Shaping a minibinder for a DUF2147 protein

The target is a DUF2147 domain-containing protein from Xanthomonadaceae, and the binder is a 63-residue miniprotein. All structures and changes in binding described here come from computation, not from measurement.

Target sequence: MKLSKWVLLLGLLPAVAFAQSGPTGRWKTIDDETGRAKSIVEIRQLDDGSLSGTVVEILQSDRGPNPTCDRCTGANKDKPIQGMTILWGLRADGTNAWAGGTILDPSKGKTYRSKAQLIDNNRLGVSGCVAFICREQVWQRE

Starting design: QELTPEEKKLQSQFFDDLDANGYPSADDDDDDGDNEESYKKIKKYLKLILKYYKKFIKLKKKQ

The binder meets the target with two helices and the loop between them. On helix 1, Phe15 lies against target Tyr112, Val130, Ile133, Cys134 and Arg135, with Phe14 and Leu18 also covering Val130. Gln11 reaches target Cys134 and Arg135, and Asp19 pairs with target Lys108. In the loop, Pro24 meets target Lys110 and Tyr112. Helix 2 sets Tyr45, Ile49, Tyr53 and Phe56 along the target's hydrophobic stretch from Val130 to Ile133.

Throughout, residues numbered up to 63 are the binder's, and higher numbers are the target's. Each trial modifies the working design, meaning the best so far, and is compared with it.

What does D19N/G22L do in trial 1? Asp19 forms a salt bridge with target Lys108, and Gly22, in the loop, only grazes Lys110.

Result: Predicted affinity falls sharply, and no reliable bound arrangement emerges. Asparagine gives up the charge, and leucine may restrict a loop that needs glycine's flexibility, but the two effects cannot be separated.

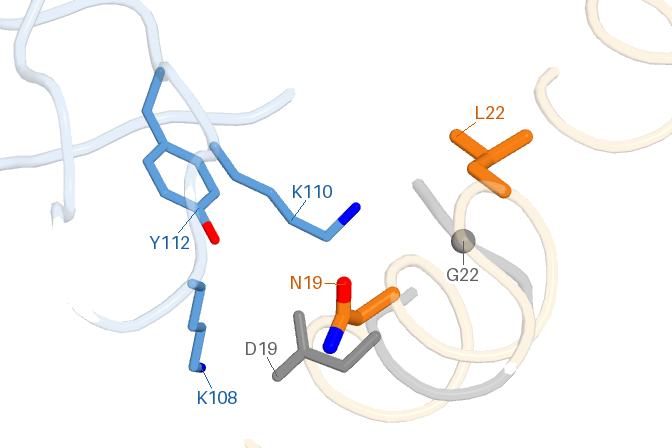
D19N/G22L is overlaid on the earlier pose, with old side chains gray, new ones orange, and target Lys108, Lys110 and Tyr112 blue. In every panel, a dashed line is a polar contact in that particular model; some don't hold up in repeat predictions, and the text doesn't count them.

How does F15D/A26G/Y53R fare in trial 2? Phe15 sits among target Tyr112, Val130 and Ile133 to Arg135, loop residue Ala26 brushes Thr73, Gly109 and Lys110, and Tyr53 rests on Phe132.

Result: The variant is predicted to bind far more weakly, with no dependable placement on the target. Putting a carboxylate into the largely nonpolar site of Phe15 is a plausible cause, though the other substitutions may contribute.

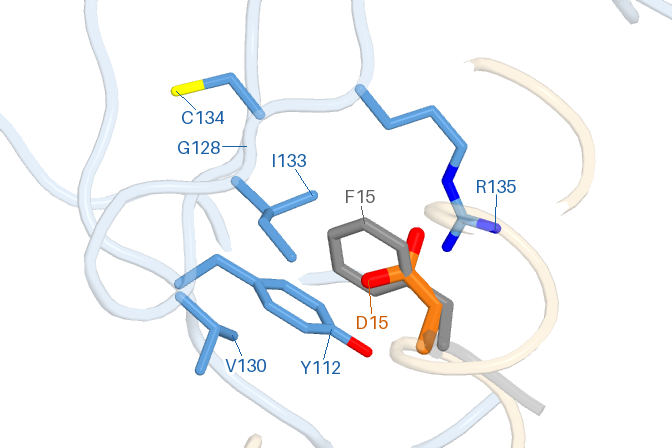
F15D is overlaid on the earlier pose beside target Tyr112, Val130, Ile133 and Arg135.

What follows from Y52I/Y53I in trial 3? On helix 2, Tyr52 lightly touches target Phe132 and Ile133, while Tyr53 leans on Phe132.

Result: Predicted binding is greatly reduced, and the binder's position becomes uncertain. Two adjacent beta-branched side chains in place of aromatic rings may disturb the helix or its packing.

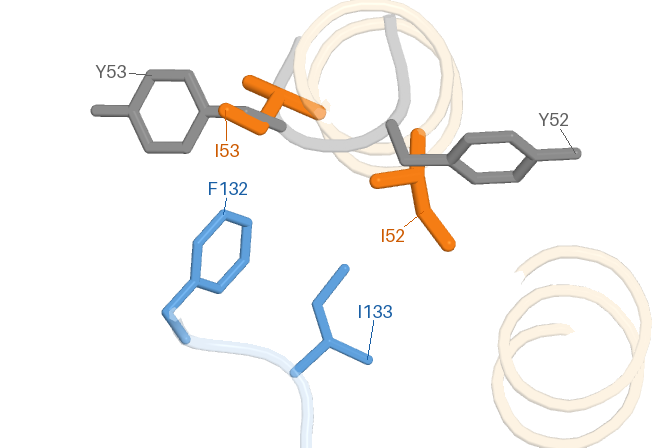
Y52I/Y53I appears with target Phe132 and Ile133.

What happens with F14Y/L18I/P24W/Y53N in trial 4? Phe14 touches target Val130 and Ile133, Leu18 touches Val130, and Tyr53 touches Phe132. Pro24 lies on Tyr112 and hydrogen-bonds to Lys110 through its backbone.

Result: Predicted binding is about unchanged, so the starting design stays. Tyr14 keeps the ring's contacts and adds a hydrogen bond to the Val130 backbone, and Ile18 still meets Val130. Trp24 has no lasting contact, Asn53 merely skims Ile133, and Asp19 trades packing on Lys108 for a hydrogen bond to Tyr112. Gains and losses may cancel.

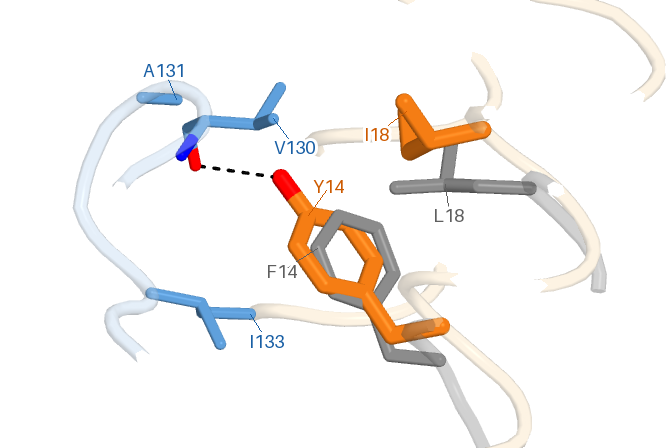
F14Y/L18I is shown against target Val130, Ala131 and Ile133.

What does Q11I/S12N/Q13K do to helix 1 in trial 5? Gln11 hydrogen-bonds to the backbone of target Cys134 and lies against Arg135. Ser12 and Gln13 have no regular target partner.

Result: Predicted affinity rises, and this becomes the working design. Ile11 still lies against Arg135, Asn12 hydrogen-bonds to it, and Lys13 stays off the target. Elsewhere, Asp16 gains a salt bridge to Lys108, Asp19 a hydrogen bond to Tyr112, and the Tyr23 backbone one to Lys110, while Asp19, Tyr45 and Phe56 lose packing contacts. Engaging both the nonpolar stem and the polar tip of Arg135 may explain the gain, though no substitution is tested alone.

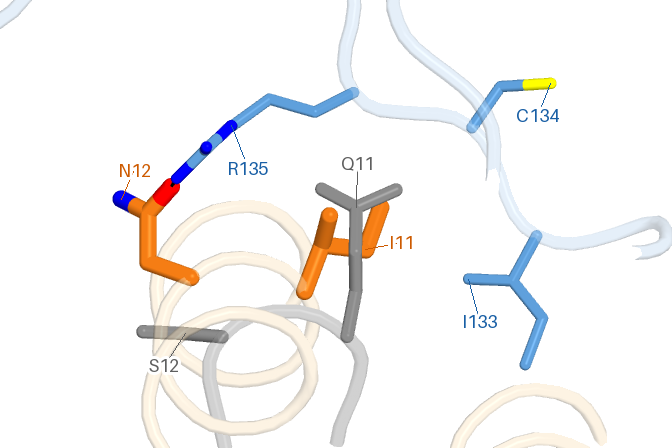
Q11I/S12N is drawn beside target Ile133, Cys134 and Arg135.

How does I11M/F15Y/D27P/I49V compare in trial 6? Ile11 touches target Arg135, and Phe15 now contacts Tyr112, Gly128, Val130, Cys134 and Arg135. Loop residue Asp27 hydrogen-bonds to Thr111 through backbone and side chain, and Ile49 covers Ala131 and Phe132.

Result: Predicted affinity is much lower, without a trustworthy model of the complex. The tyrosine hydroxyl may crowd the Phe15 site, and proline cannot reproduce the side-chain hydrogen bonding of Asp27.

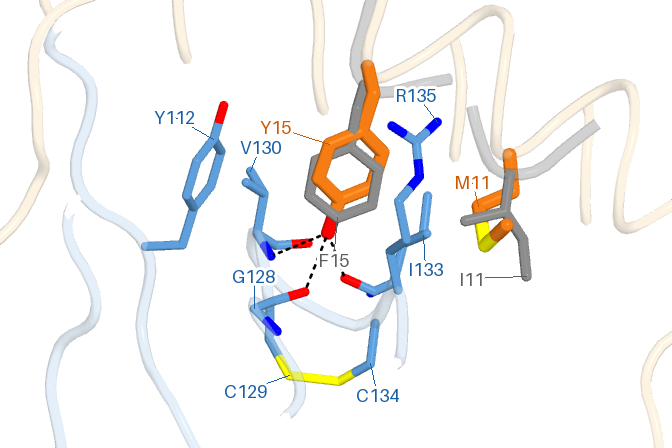
I11M/F15Y appears among target Tyr112, Gly128, Val130 and Arg135.

What comes of I11Q/F15V in trial 7? Ile11 and Phe15 both contact target Arg135, and the ring extends across to Tyr112 and Val130.

Result: The pair is expected to hurt binding badly, and no clear docking is found. Glutamine at 11 is compatible with the starting interface, so suspicion falls on valine, which is probably too short to fill the ring's place.

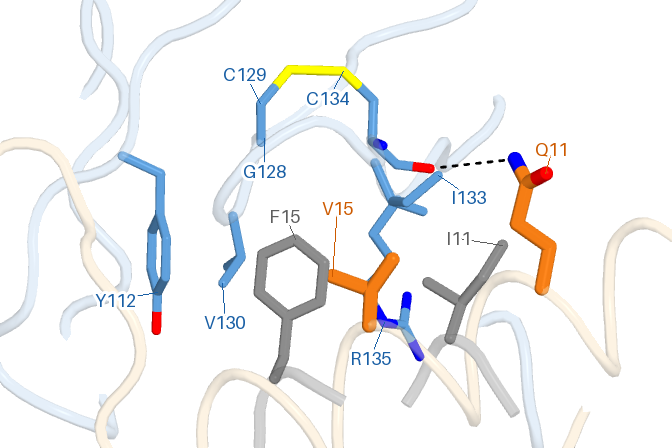
I11Q/F15V is shown with target Tyr112, Val130, Cys134 and Arg135.

What is the effect of N12D/F15V/D16Y in trial 8? Asn12 hydrogen-bonds to target Arg135, Phe15 occupies its site by Tyr112 and Val130, and Asp16 pairs with Lys108.

Result: Predicted affinity falls steeply, leaving the bound geometry unresolved. Losing the ring is again a likely cause, perhaps compounded by removing the charge at 16.

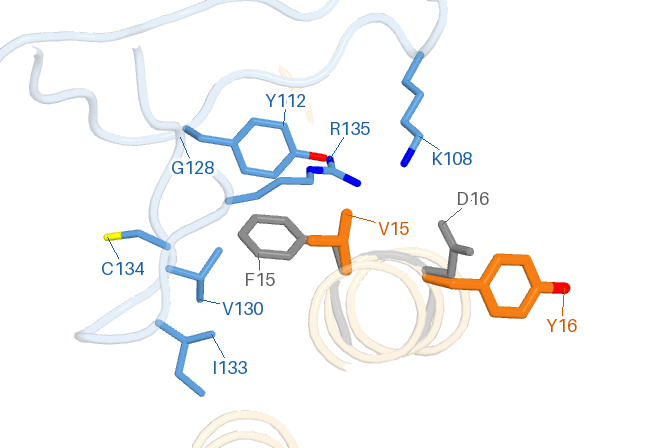
F15V/D16Y is overlaid on the earlier pose near target Lys108, Tyr112, Val130 and Arg135.

Where does F15Y/D16P/Y23F/Y53V lead in trial 9? Phe15 and loop residue Tyr23 both touch target Val130, and the Tyr23 backbone bonds to Lys110. Asp16 pairs with Lys108, and Tyr53 meets Phe132.

Result: This design is predicted to bind much more weakly and cannot be placed with confidence. Proline within helix 1 probably distorts it next to position 15, although any of the four substitutions could contribute.

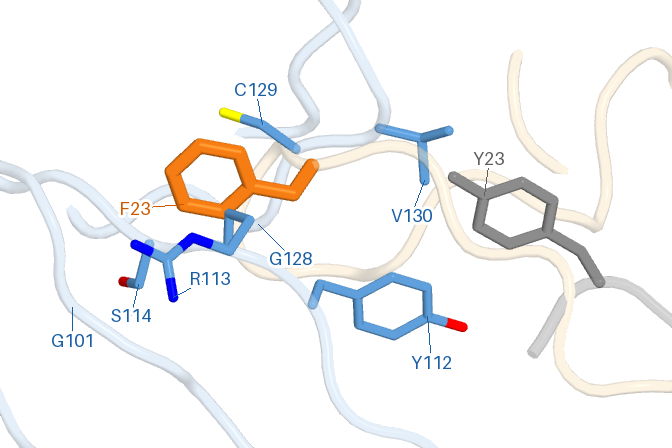
Y23F is overlaid on the earlier pose near target Tyr112, Arg113, Gly128 and Val130.

What about I11E/F15Y in trial 10? Ile11 lies along target Arg135, beside the site where Phe15 meets Gly128, Val130 and Cys134.

Result: Predicted binding is strongly reduced, and no convincing complex forms. Glutamate could in principle pair with Arg135, but lost nonpolar packing at 11, a poorly accommodated hydroxyl at 15, or both may outweigh that.

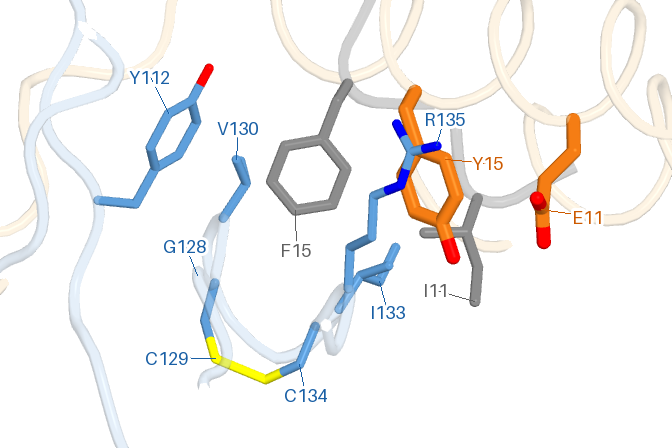
I11E/F15Y is drawn with target Gly128, Val130, Cys134 and Arg135.

How does the design respond to D19W/G22Y in trial 11? Asp19 has a salt bridge to target Lys108 and a hydrogen bond to Tyr112, while Gly22 just reaches Lys110.

Result: Predicted affinity is far lower, and the binder shifts on the target. Trp19 contacts Lys110, Tyr112 and Val130 and bonds to the Thr111 backbone, while Tyr22 covers Val130 and Ala131. However, Tyr23 loses its hold on Lys110 and Val130, and Ser25 its hydrogen bond to Thr111. The bulky rings seem to win their contacts by displacing the loop.

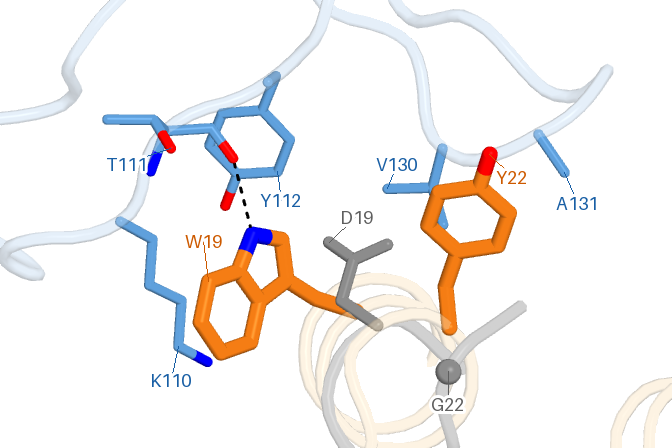
D19W/G22Y appears with target Lys110, Thr111, Tyr112 and Val130, the old binder overlaid on the new pose.

What does N12E/I49F bring in trial 12? Asn12 hydrogen-bonds to target Arg135, and Ile49 rests on Ala131 and Phe132.

Result: Predicted binding is essentially unchanged, and neither substitution is kept. Glu12 lies against Arg135 and forms a salt bridge with it, while Phe49 contacts Val130 instead. Each may simply exchange one interaction for another of similar worth.

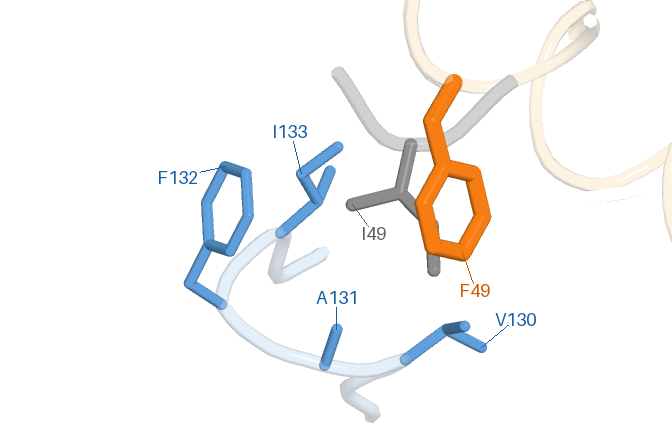
I49F is shown beside target Val130, Ala131, Phe132 and Ile133.

How does L18V/D19L/D28E/Y45L fare in trial 13? Leu18 touches target Val130, and Asp19 bonds to Lys108 and Tyr112. Asp28 in the loop and Tyr45 on helix 2 have no persistent contact.

Result: The variant is predicted to bind more tightly and becomes the working design. Val18 and Leu45 both meet Val130, Leu19 lies against Lys108 and Lys110, and Glu28 grazes Thr73. Tyr23 leaves Val130, and the salt bridges from 16 and 19 to Lys108 are gone, so they appear dispensable here. Nonpolar packing on the lysine stems and Val130 may more than compensate, but the credit belongs to the set.

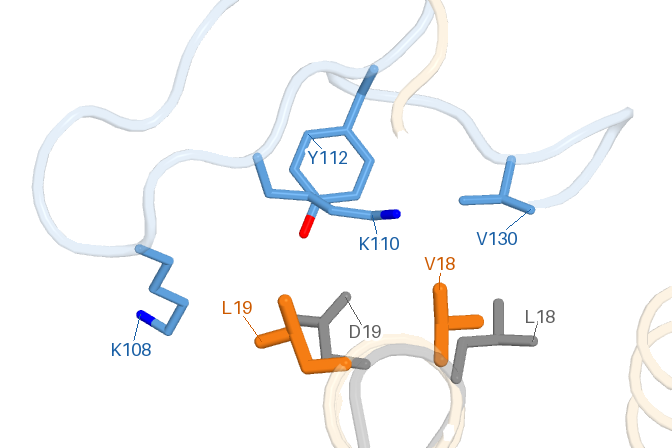
L18V/D19L is drawn against target Lys108, Lys110, Tyr112 and Val130.

What happens with V18E/E28D/L45V/I49Y in trial 14? Val18 and Leu45 touch target Val130, Glu28 brushes Thr73, and Ile49 sits on Phe132.

Result: Predicted affinity falls a long way. Glu18 forms a salt bridge with Lys110 while still touching Val130, and Asp28 still skims Thr73. Val45 loses contact, and Tyr49 moves to Val130 and Ala131. A charge beside hydrophobic Val130, together with lost packing from helix 2, probably costs more than the salt bridge returns.

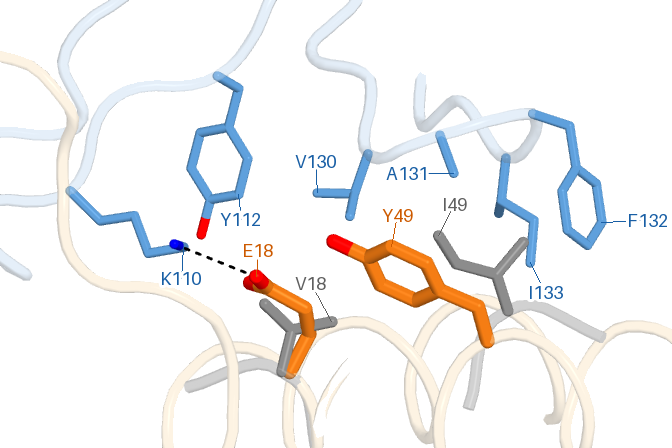
V18E/I49Y appears with target Lys110, Val130, Ala131 and Phe132.

What does I11L/F15Y/I49V do in trial 15? Ile11 meets target Arg135, Ile49 meets Phe132, and Phe15 contacts Tyr112, Gly128, Val130 and Ile133 to Arg135.

Result: These substitutions are expected to hurt binding severely, and the model finds no settled placement. The changes at 11 and 49 are chemically mild, which points to the hydroxyl at 15 without proving it responsible.

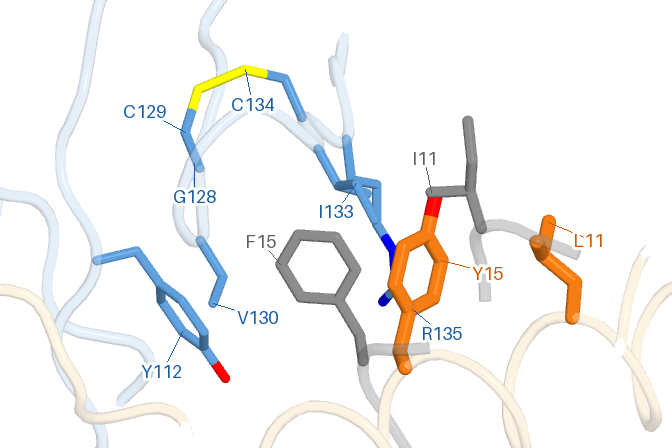
I11L/F15Y is shown among target Tyr112, Val130, Ile133 and Arg135.

What comes of F15A/Y23I/Y53F in trial 16? Phe15 spans the site from target Tyr112 to Arg135, the Tyr23 backbone bonds to Lys110, and Tyr53 leans on Phe132.

Result: Predicted affinity is much lower, with no credible bound structure. Alanine would leave most of the ring's space empty, the likeliest cause, though isoleucine may also reshape the loop.

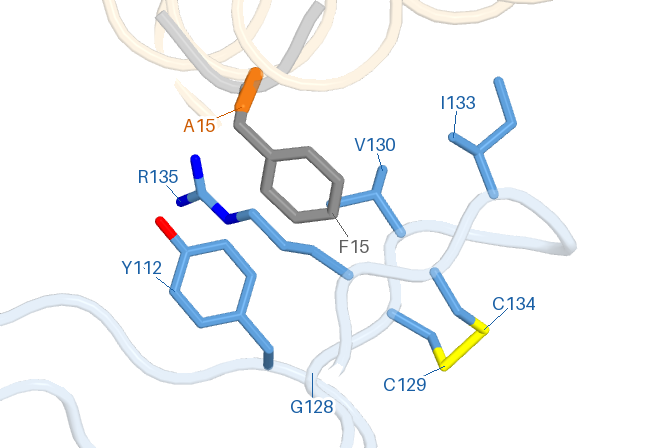
F15A is overlaid on the earlier pose with target Tyr112, Gly128, Val130 and Arg135.

How does I42R/F56L compare in trial 17? Ile42 and Phe56 lie on helix 2, and neither consistently touches the target in the working design.

Result: Predicted binding is improved, and both substitutions are kept. Neither Arg42 nor Leu56 makes a lasting target contact, although Phe15 now also reaches Cys129. The contacts do not readily explain the gain.

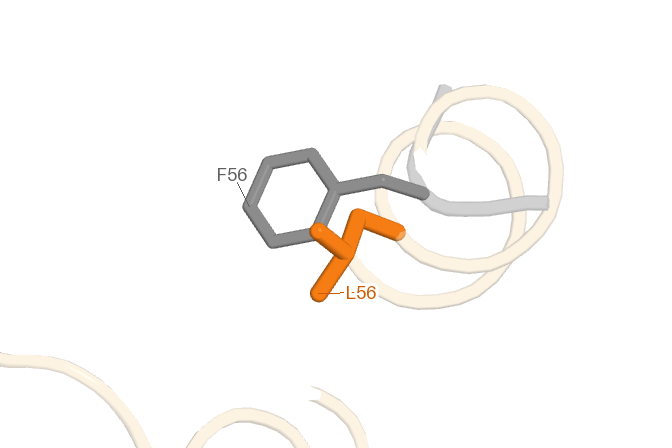
F56L is shown with no target residue near enough to draw.

The best design is that of trial 17, carrying Q11I/S12N/Q13K/L18V/D19L/D28E/I42R/Y45L/F56L. Its predicted affinity is far higher than that of the starting design, and its interface is modelled with confidence.

Final design: QELTPEEKKLINKFFDDVLANGYPSADEDDDDGDNEESYKKRKKLLKLILKYYKKLIKLKKKQ

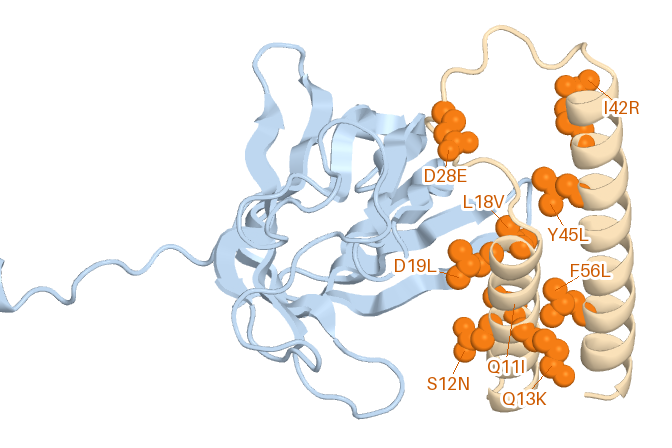
The final complex shows the target in pale blue and the binder in pale orange, with side chains that differ from the start as orange spheres.

What does this target want from a binder? Above all, the predictions favor phenylalanine at 15, set against target Tyr112, Gly128 to Val130, and Ile133 to Arg135. Every variant with aspartate, valine, alanine or even tyrosine there is predicted to bind far more weakly, although each carries other substitutions too. Around that ring, they favor hydrophobic cover for target Val130 to Ile133: an aromatic at 14, an aliphatic side chain at 18, isoleucine or perhaps phenylalanine at 49, and Tyr53 against Phe132.

At the edges, the favored combination has Ile11 and a hydrogen-bonding side chain at 12 for target Arg135, with Leu19 along Lys108 and Lys110. The loop supplies hydrogen bonds, from the Tyr23 backbone to target Lys110 and from Ser25, Ala26 and Asp27 to Thr111.

The predictions disfavor combinations that put bulk at Gly22, proline at 16 or 27, a negative charge at 18, or isoleucines at both 52 and 53. New salt bridges and large rings do not by themselves raise predicted affinity, and preserving the hydrophobic center and the loop's position appears to matter more.